Student: The target is a bacterial group II intron maturase-specific domain-containing protein. The site is mostly helical, mixing aromatic and aliphatic side chains with charged ones. How does a nanobody cover the greasy parts while accommodating the charges?

Target sequence: MSDYSPAISRKVARKLRQTIKREWNLKSHTHLSLNDLARRINPVVTGWINYYGRFCRSELHSVLNYVNMALVKWAMRKYKRLRRRKTRADKWLKGVARRSPQLFSHWQYQSWMIRAV

Starting nanobody: QVQLVESGGGSVQAGGSLRLSCAASGNTLSVLFLGWFRQAPGKEREGVAALIRGSGTTYYADSVKGRFTVSLDNAKNTVYLQMNSLKPEDTALYYCAARNVVSLDISRWPYGYQYWGQGTQVTVSA

Co-folded model of the target and the binder:
């Protein structure tokens, strides 16, 4: 049970998701560019990956997916062509991640794990 | 829950150096933002330096850039403030502070720090 090391728990993951939802509130930052968001988010998310990532990957991946969901909701509010179009906004963000995989630090972490062949 | 204990304060002449320490204990697993604040008599408390655990990203007030360095020893849960080229205007009560969350508006020094030390006095004579 190597993935069940004691470093991260459901309680910590819940706290991090609450941070994304309540403290970051990305929907109120539509005046910022995606690059501006990355500059603010990356130091924090890099910290999460480095501090928690050695011990339990499943809970951390859930948190990082929540960051992606928050970015999709942000894009739907910022860009009129994506408004009320969640599937289109999701595809748009995946396209950004394919073209610029280093833009957000957690995309390289998640990509590395997917590509571990 | 989280206790913060500062040490290393004292008196020095201008141009001197001091190193402040802040030991964190208790439920520190989710403490992700650690910082130093100071308050001179009759003035409002101001942020000095801070860092984000894990990434090591640091932030400094303009008045201390190039002279002060913040660092963290994760094994000891201790944050340090190395203060070089001290000036009389650096005289203040210095506080360690910690927060479980990090806001995206870091340039404004986040409000709502959850944990504070009692402070350590730094006095710089001319």
């Amino acid at each position: 049970m190597s993935d069940y090391s004691p470093a991260i728990s459901r309680k910590v993951a819940r706290k991090l998701r609450q941070t994304i939802k309540r403290e970051w509130n990305l929907k109120s930052h539509t005046h910022l560019s995606l690059n501006d968001l990355a500059r603010r988010i990356n130091p924090v998310v890099t910290g999460w990956i480095n501090y928690y990532g050695r011990f339990c990957r499943s809970e951390l991946h859930s948190v990082l997916n929540y960051v992606n969901m928050a970015l999709v909701k942000w894009a739907m509010r910022k860009y009129k062509r994506l408004r009320r179009r969640k599937t289109r906004a999701d595809k748009w963000l995946k396209g950004v991640a394919r073209r610029s995989p280093q833009l957000f630090s957690h995309w390289q972490y998640q990509s590395w794990m997917i590509r571990a062949v | 829950q989280v206790q913060l204990v500062e040490s290393g304060g004292g008196s020095v002449q201008a141009g001197g150096s001091l190193r402040l320490s802040c030991a964190a204990s208790g439920n520190t697993l989710s403490v992700l933002f650690l910082g130093w604040f100071r308050q001179a008599p009759g003035k409002e408390r101001e942020g000095v330096a801070a860092l984000i655990r894990g990434s090591g990203t640091t932030y400094y007030a303009d008045s201390v850039k190039g002279r002060f360095t913040v660092s963290l020893d994760n094994a000891k849960n201790t944050v340090y403030l190395q203060m070089n080229s001290l000036k009389p205007e650096d005289t203040a009560l210095y506080y360690c502070a910690a927060r479980n969350v990090v806001s995206l508006d870091i340039s404004r020094w986040p409000y709502g720090y959850q944990y504070w030390g009692q402070g350590t006095q730094v006095t710089v004579s001319a």

Tutor: Through its three CDR loops, which we number sequentially along the chain. Every structure and binding outcome here is a computed prediction, not a measurement. Each candidate is compared with the parent, the best design so far.

Student: How would you describe the impact of L104S on binding?

Tutor: Strongly negative, the prediction says. Leu104 in CDR3 packs against the target's Trp24, Arg40 and Ile41, and with serine no reliable pose emerges. A small polar side chain probably cannot fill that greasy space.

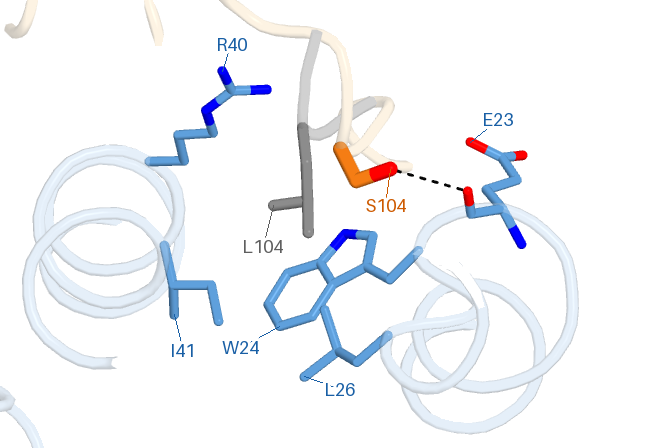
L104S near the target's Trp24, Arg40 and Ile41, with the old side chain gray, the new one orange and target residues blue. Throughout, dashed lines are the polar contacts of just the one model drawn; only those that persist from model to model count as bonds in the text.

Student: Does L29V+G54Y improve affinity?

Tutor: No, predicted affinity drops sharply, with no trustworthy pose. Leu29 in CDR1 lies against the target's Tyr51 and Tyr52, while the backbone of Gly54 in CDR2 hydrogen-bonds to Asn50. Valine may fall short, or tyrosine may crowd a tight turn.

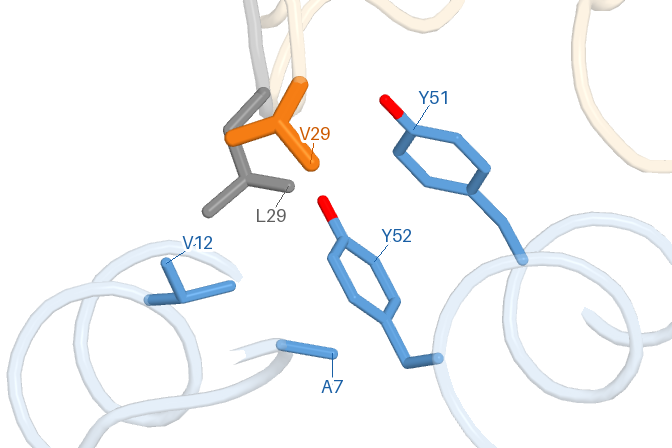
L29V overlaid on the parent's pose, near the target's Val12, Tyr51 and Tyr52.

Student: What does V101D+I106P do to binding?

Tutor: It greatly strengthens predicted binding, making this the parent. In CDR3, Pro106 packs against the target's Arg40, where isoleucine has no steady contact, and may stiffen the loop. The binder's Leu29 also gains Val12 and Phe55. Asp101 keeps valine's contact with Thr19 but puts a negative charge near Glu23. Neither substitution can take sole credit.

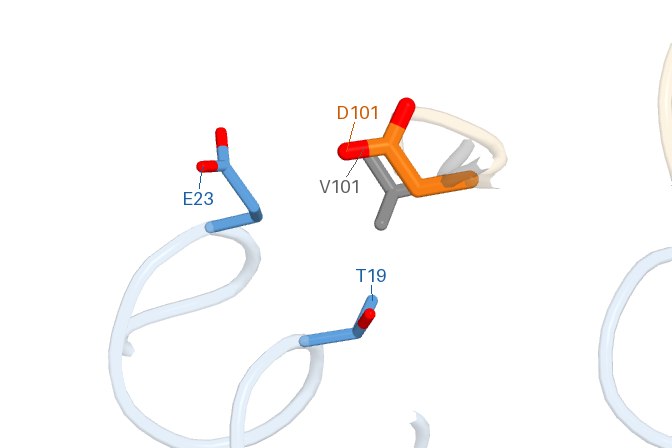
V101D beside the target's Thr19 and Glu23.

Student: Would S30G+V31I+Q114E be considered affinity-maturing?

Tutor: No, it badly erodes predicted affinity. Ser30 in CDR1 grazes the target's Val12, Lys15 and Tyr52, and glycine grazes only Tyr52. Binder positions 31 and 114 make no steady contact either way, and Leu104 even adds a backbone hydrogen bond to Arg40. The contacts don't explain so large a loss.

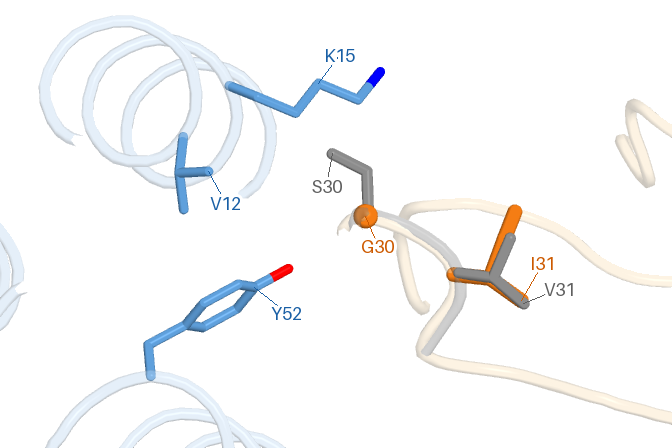
S30G and V31I near the target's Val12, Lys15 and Tyr52.

Student: Determine whether binding rises after L29V+R53L+L104G.

Tutor: No, predicted binding falls steeply, and the pose becomes uncertain. Both binder leucines lose hydrophobic bulk, and CDR2 loses Arg53, which hydrogen-bonds to the target's Tyr51. With three contacts disturbed together, the blame cannot be divided.

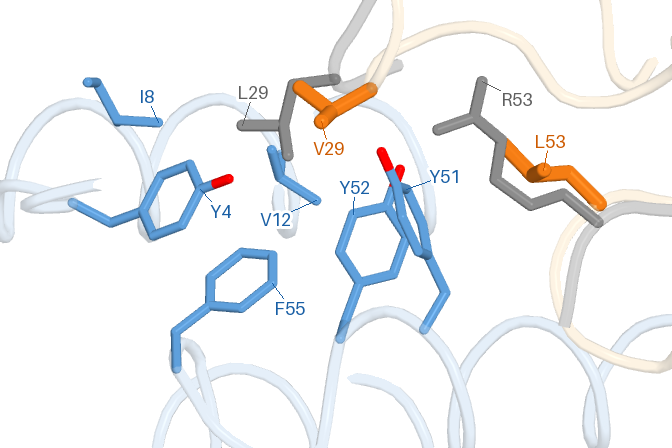
L29V and R53L overlaid on the parent's pose, near the target's Val12, Tyr51, Tyr52 and Phe55.

Student: Gain, loss or no change from T57S?

Tutor: A large predicted loss. Thr57 in CDR2 rests on the target's Pro43, whereas serine only brushes it. The side chains differ by one methyl group, so that small nonpolar contact with the proline ring seems to matter.

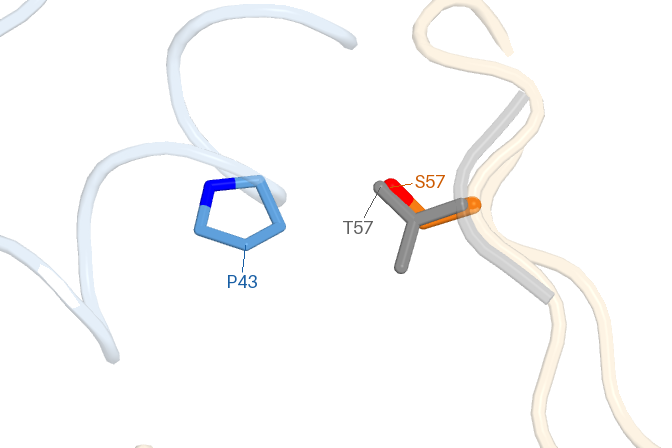
T57S beside the target's Pro43.

Student: How does L32W+S55A affect binding?

Tutor: Very negatively, most likely. Leu32 in CDR1 touches the target's Tyr51 and Tyr52. Tryptophan adds Gly47 and Trp48, but the binder's Leu29 loses packing with Tyr52 and Phe55, perhaps displaced by the larger ring. In CDR2, Ala55 touches Pro43 but gives up serine's hydrogen bond to that residue's backbone and its packing with Thr46. Either change could be responsible.

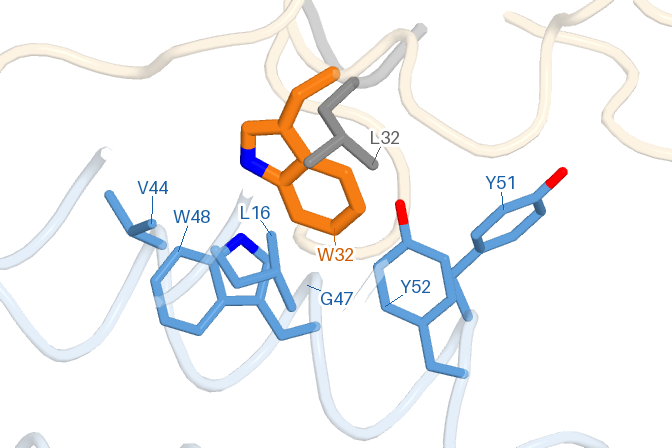
L32W among the target's Gly47, Trp48, Tyr51 and Tyr52.

Student: Can you tell me whether D105R improves affinity?

Tutor: It doesn't; computed affinity drops a long way. Asp105 in CDR3 only skims the target's Arg40, and arginine brings a second positive charge close to it. Repulsion is the likely cause, so even a marginal position can matter.

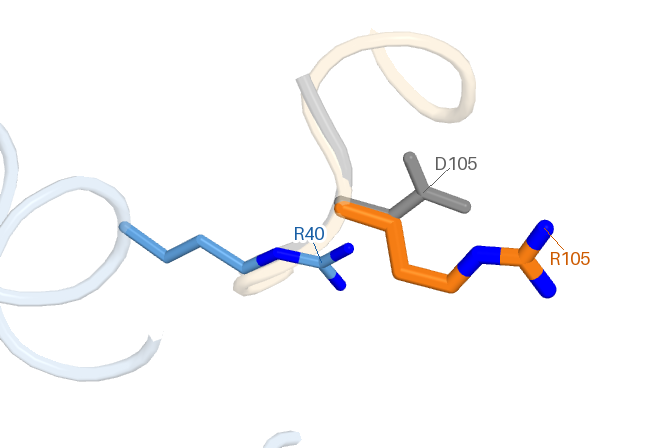
D105R beside the target's Arg40.

Student: What does T28M+R53Y do?

Tutor: It severely weakens predicted binding, leaving no dependable pose. Thr28 in CDR1 grazes the target's Tyr51, while the binder's Arg53 both packs against it and hydrogen-bonds to it. A rigid ring may not reproduce arginine's flexible reach, though methionine could also be at fault.

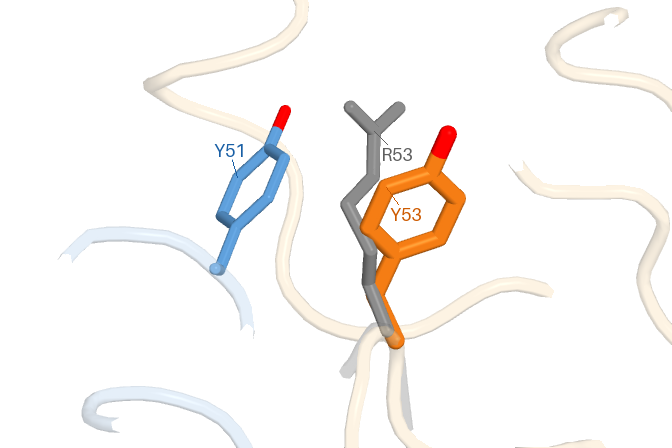
R53Y beside the target's Tyr51.

Student: Does S55E mature affinity?

Tutor: No, it heavily erodes predicted affinity, and the nanobody finds no convincing placement. Its Ser55 sits against the target's Thr46 and hydrogen-bonds to the backbone of Pro43. Glutamate is longer and normally cannot donate to a carbonyl, so it probably fits neither the space nor the chemistry.

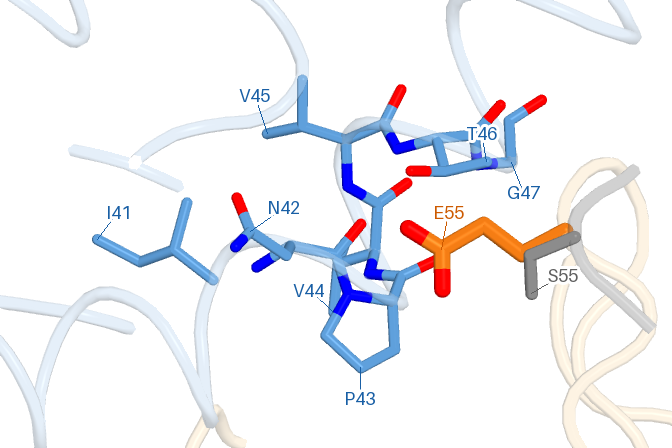
S55E overlaid on the parent's pose, near the target's Pro43, Val44 and Thr46.

Student: Does binding rise after R53L alone?

Tutor: No, it is predicted to fall markedly. Leucine still packs against the target's Tyr51 but cannot make arginine's hydrogen bond. The binder's Thr28 gains a backbone hydrogen bond to Tyr51, and Leu32 gains contact with Trp48, yet these don't compensate. Arginine's polar tip apparently supplies something that packing cannot.

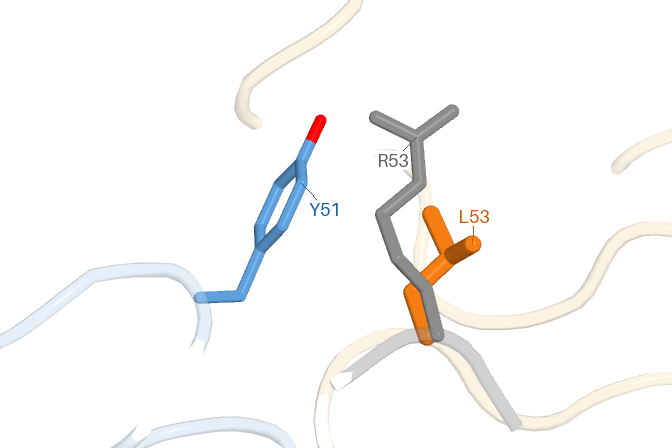
R53L beside the target's Tyr51.

Student: Gain, loss or no change from S30G+I52L?

Tutor: A predicted loss. In CDR2, Leu52 keeps isoleucine's contact with the target's Pro43 and adds Val44, but the binder's Thr57 comes off Pro43, echoing T57S. Gly30 again loses serine's light touch on Val12 and Lys15, so the cause remains ambiguous.

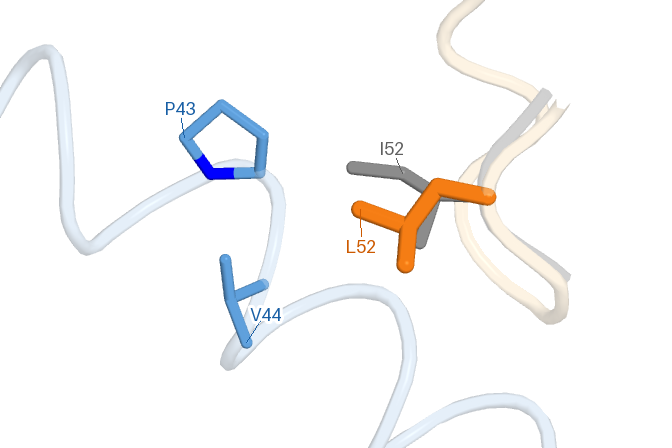
I52L beside the target's Pro43 and Val44.

Student: What is the impact of G54E+V102I?

Tutor: Strongly negative, most likely, with no credible pose. The binder's Gly54 and Val102 make backbone hydrogen bonds to the target's Asn50 and Trp24 respectively, and Val102, in CDR3, also packs against Val44. Such bonds require a close approach, which extra bulk at either position could obstruct.

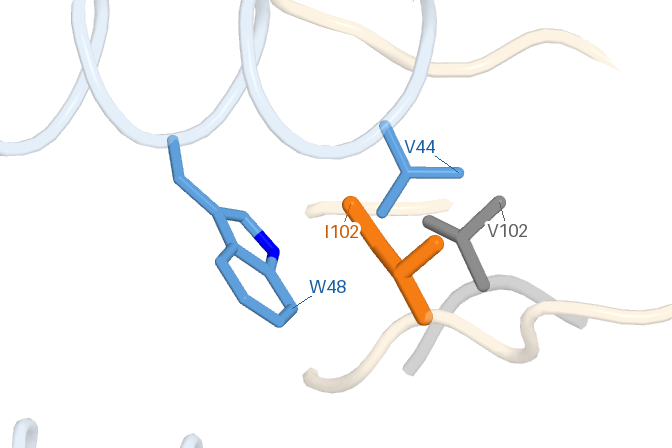
V102I near the target's Val44 and Trp48.

Student: Does D101N improve affinity?

Tutor: Yes, predicted affinity improves, and this becomes the parent. Asparagine is about the size of aspartate but neutral. It keeps the contact with the target's Thr19 and packs against Glu23, probably because the repulsion is gone. That suggests V101D+I106P succeeds despite the aspartate's charge.

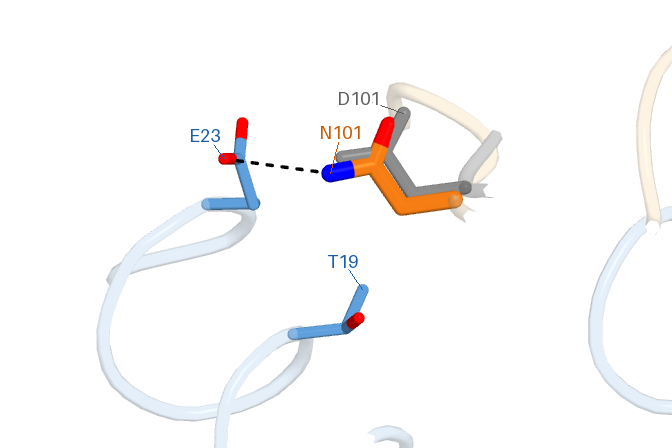
D101N beside the target's Thr19 and Glu23.

Student: What does V31I+N100D do to binding?

Tutor: It weakens predicted binding. Asn100 in CDR3 only grazes the target's Lys15, whereas aspartate packs against it and forms a salt bridge. The binder's Ile31, like valine, has no steady contact. These contacts don't explain the loss, though the cost of stripping water from charges can outweigh a salt bridge.

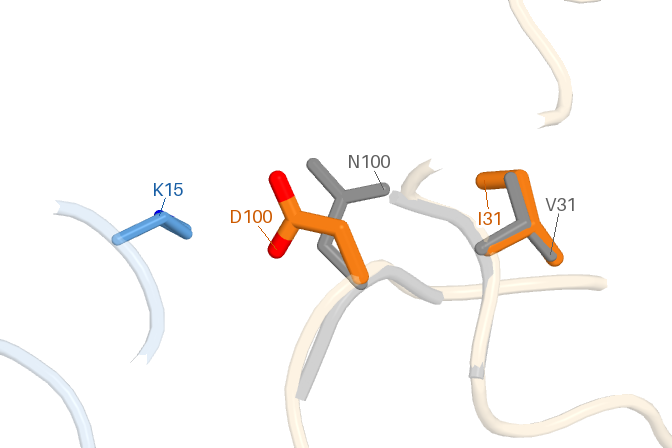
N100D and V31I, with the target's Lys15.

Student: Would S30L+V31I+N101Y count as affinity-maturing?

Tutor: Yes, it matures predicted affinity and becomes the parent. Leu30 turns serine's glancing contacts into packing against the target's Lys11, Val12 and Lys15, plausibly using the lysines' hydrocarbon stems. Tyr101 keeps Glu23 but loses Thr19, and Ile31 still has no steady contact. The binder's Asn100 now packs against Lys15 and hydrogen-bonds to it. The credit belongs to the set.

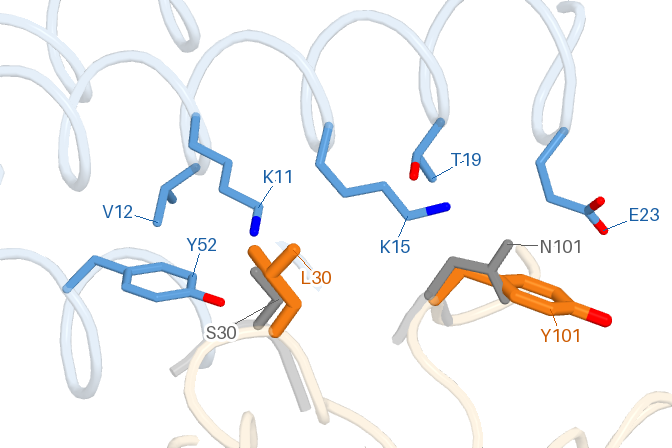
S30L and N101Y near the target's Lys11, Val12, Lys15, Thr19 and Glu23.

Student: Which design is best overall?

Tutor: That last candidate, which differs from the start by S30L+V31I+V101Y+I106P. Its predicted binding is far better, and its interface is modelled with confidence.

Final sequence: QVQLVESGGGSVQAGGSLRLSCAASGNTLLILFLGWFRQAPGKEREGVAALIRGSGTTYYADSVKGRFTVSLDNAKNTVYLQMNSLKPEDTALYYCAARNYVSLDPSRWPYGYQYWGQGTQVTVSA

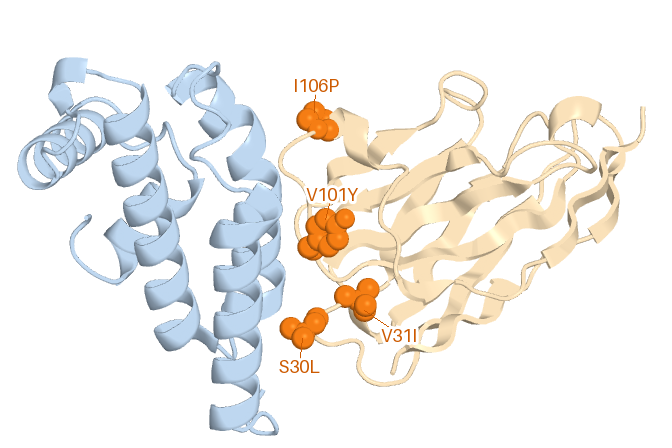
The final complex, with the target pale blue, the binder pale orange and side chains that differ from the start as orange spheres.

Student: So what does this target want from a binder?

Tutor: The predictions favor hydrophobic packing at both ends of the site. In CDR1, Leu29 covers the target's Ile8, Val12, Tyr52 and Phe55, Leu32 meets Tyr51 and Tyr52, and Leu30 reaches Lys11, Val12 and Lys15. In CDR3, Leu104 sits against Trp24, Arg40 and Ile41, with Val102 on Val44.

Between them, the predictions favor keeping CDR2 as it starts: Arg53 hydrogen-bonding to the target's Tyr51, Gly54 close to Asn50, a small hydroxyl at position 55 for the backbone of Pro43, and Ile52 and Thr57 against that proline. They also favor neutral side chains at binder positions 100 and 101, facing Lys15 and Glu23. Pro106 arrives with the largest gain, although it has no steady contact in the final model. The evidence is firmest for positions 53, 55, 57, 101, 104 and 105, each changed alone.

On these predictions, avoid shrinking Leu104 or Thr57, trading hydrogen bonds for mere packing, crowding the close backbone contacts, and placing like charges beside the target's Arg40 or Glu23.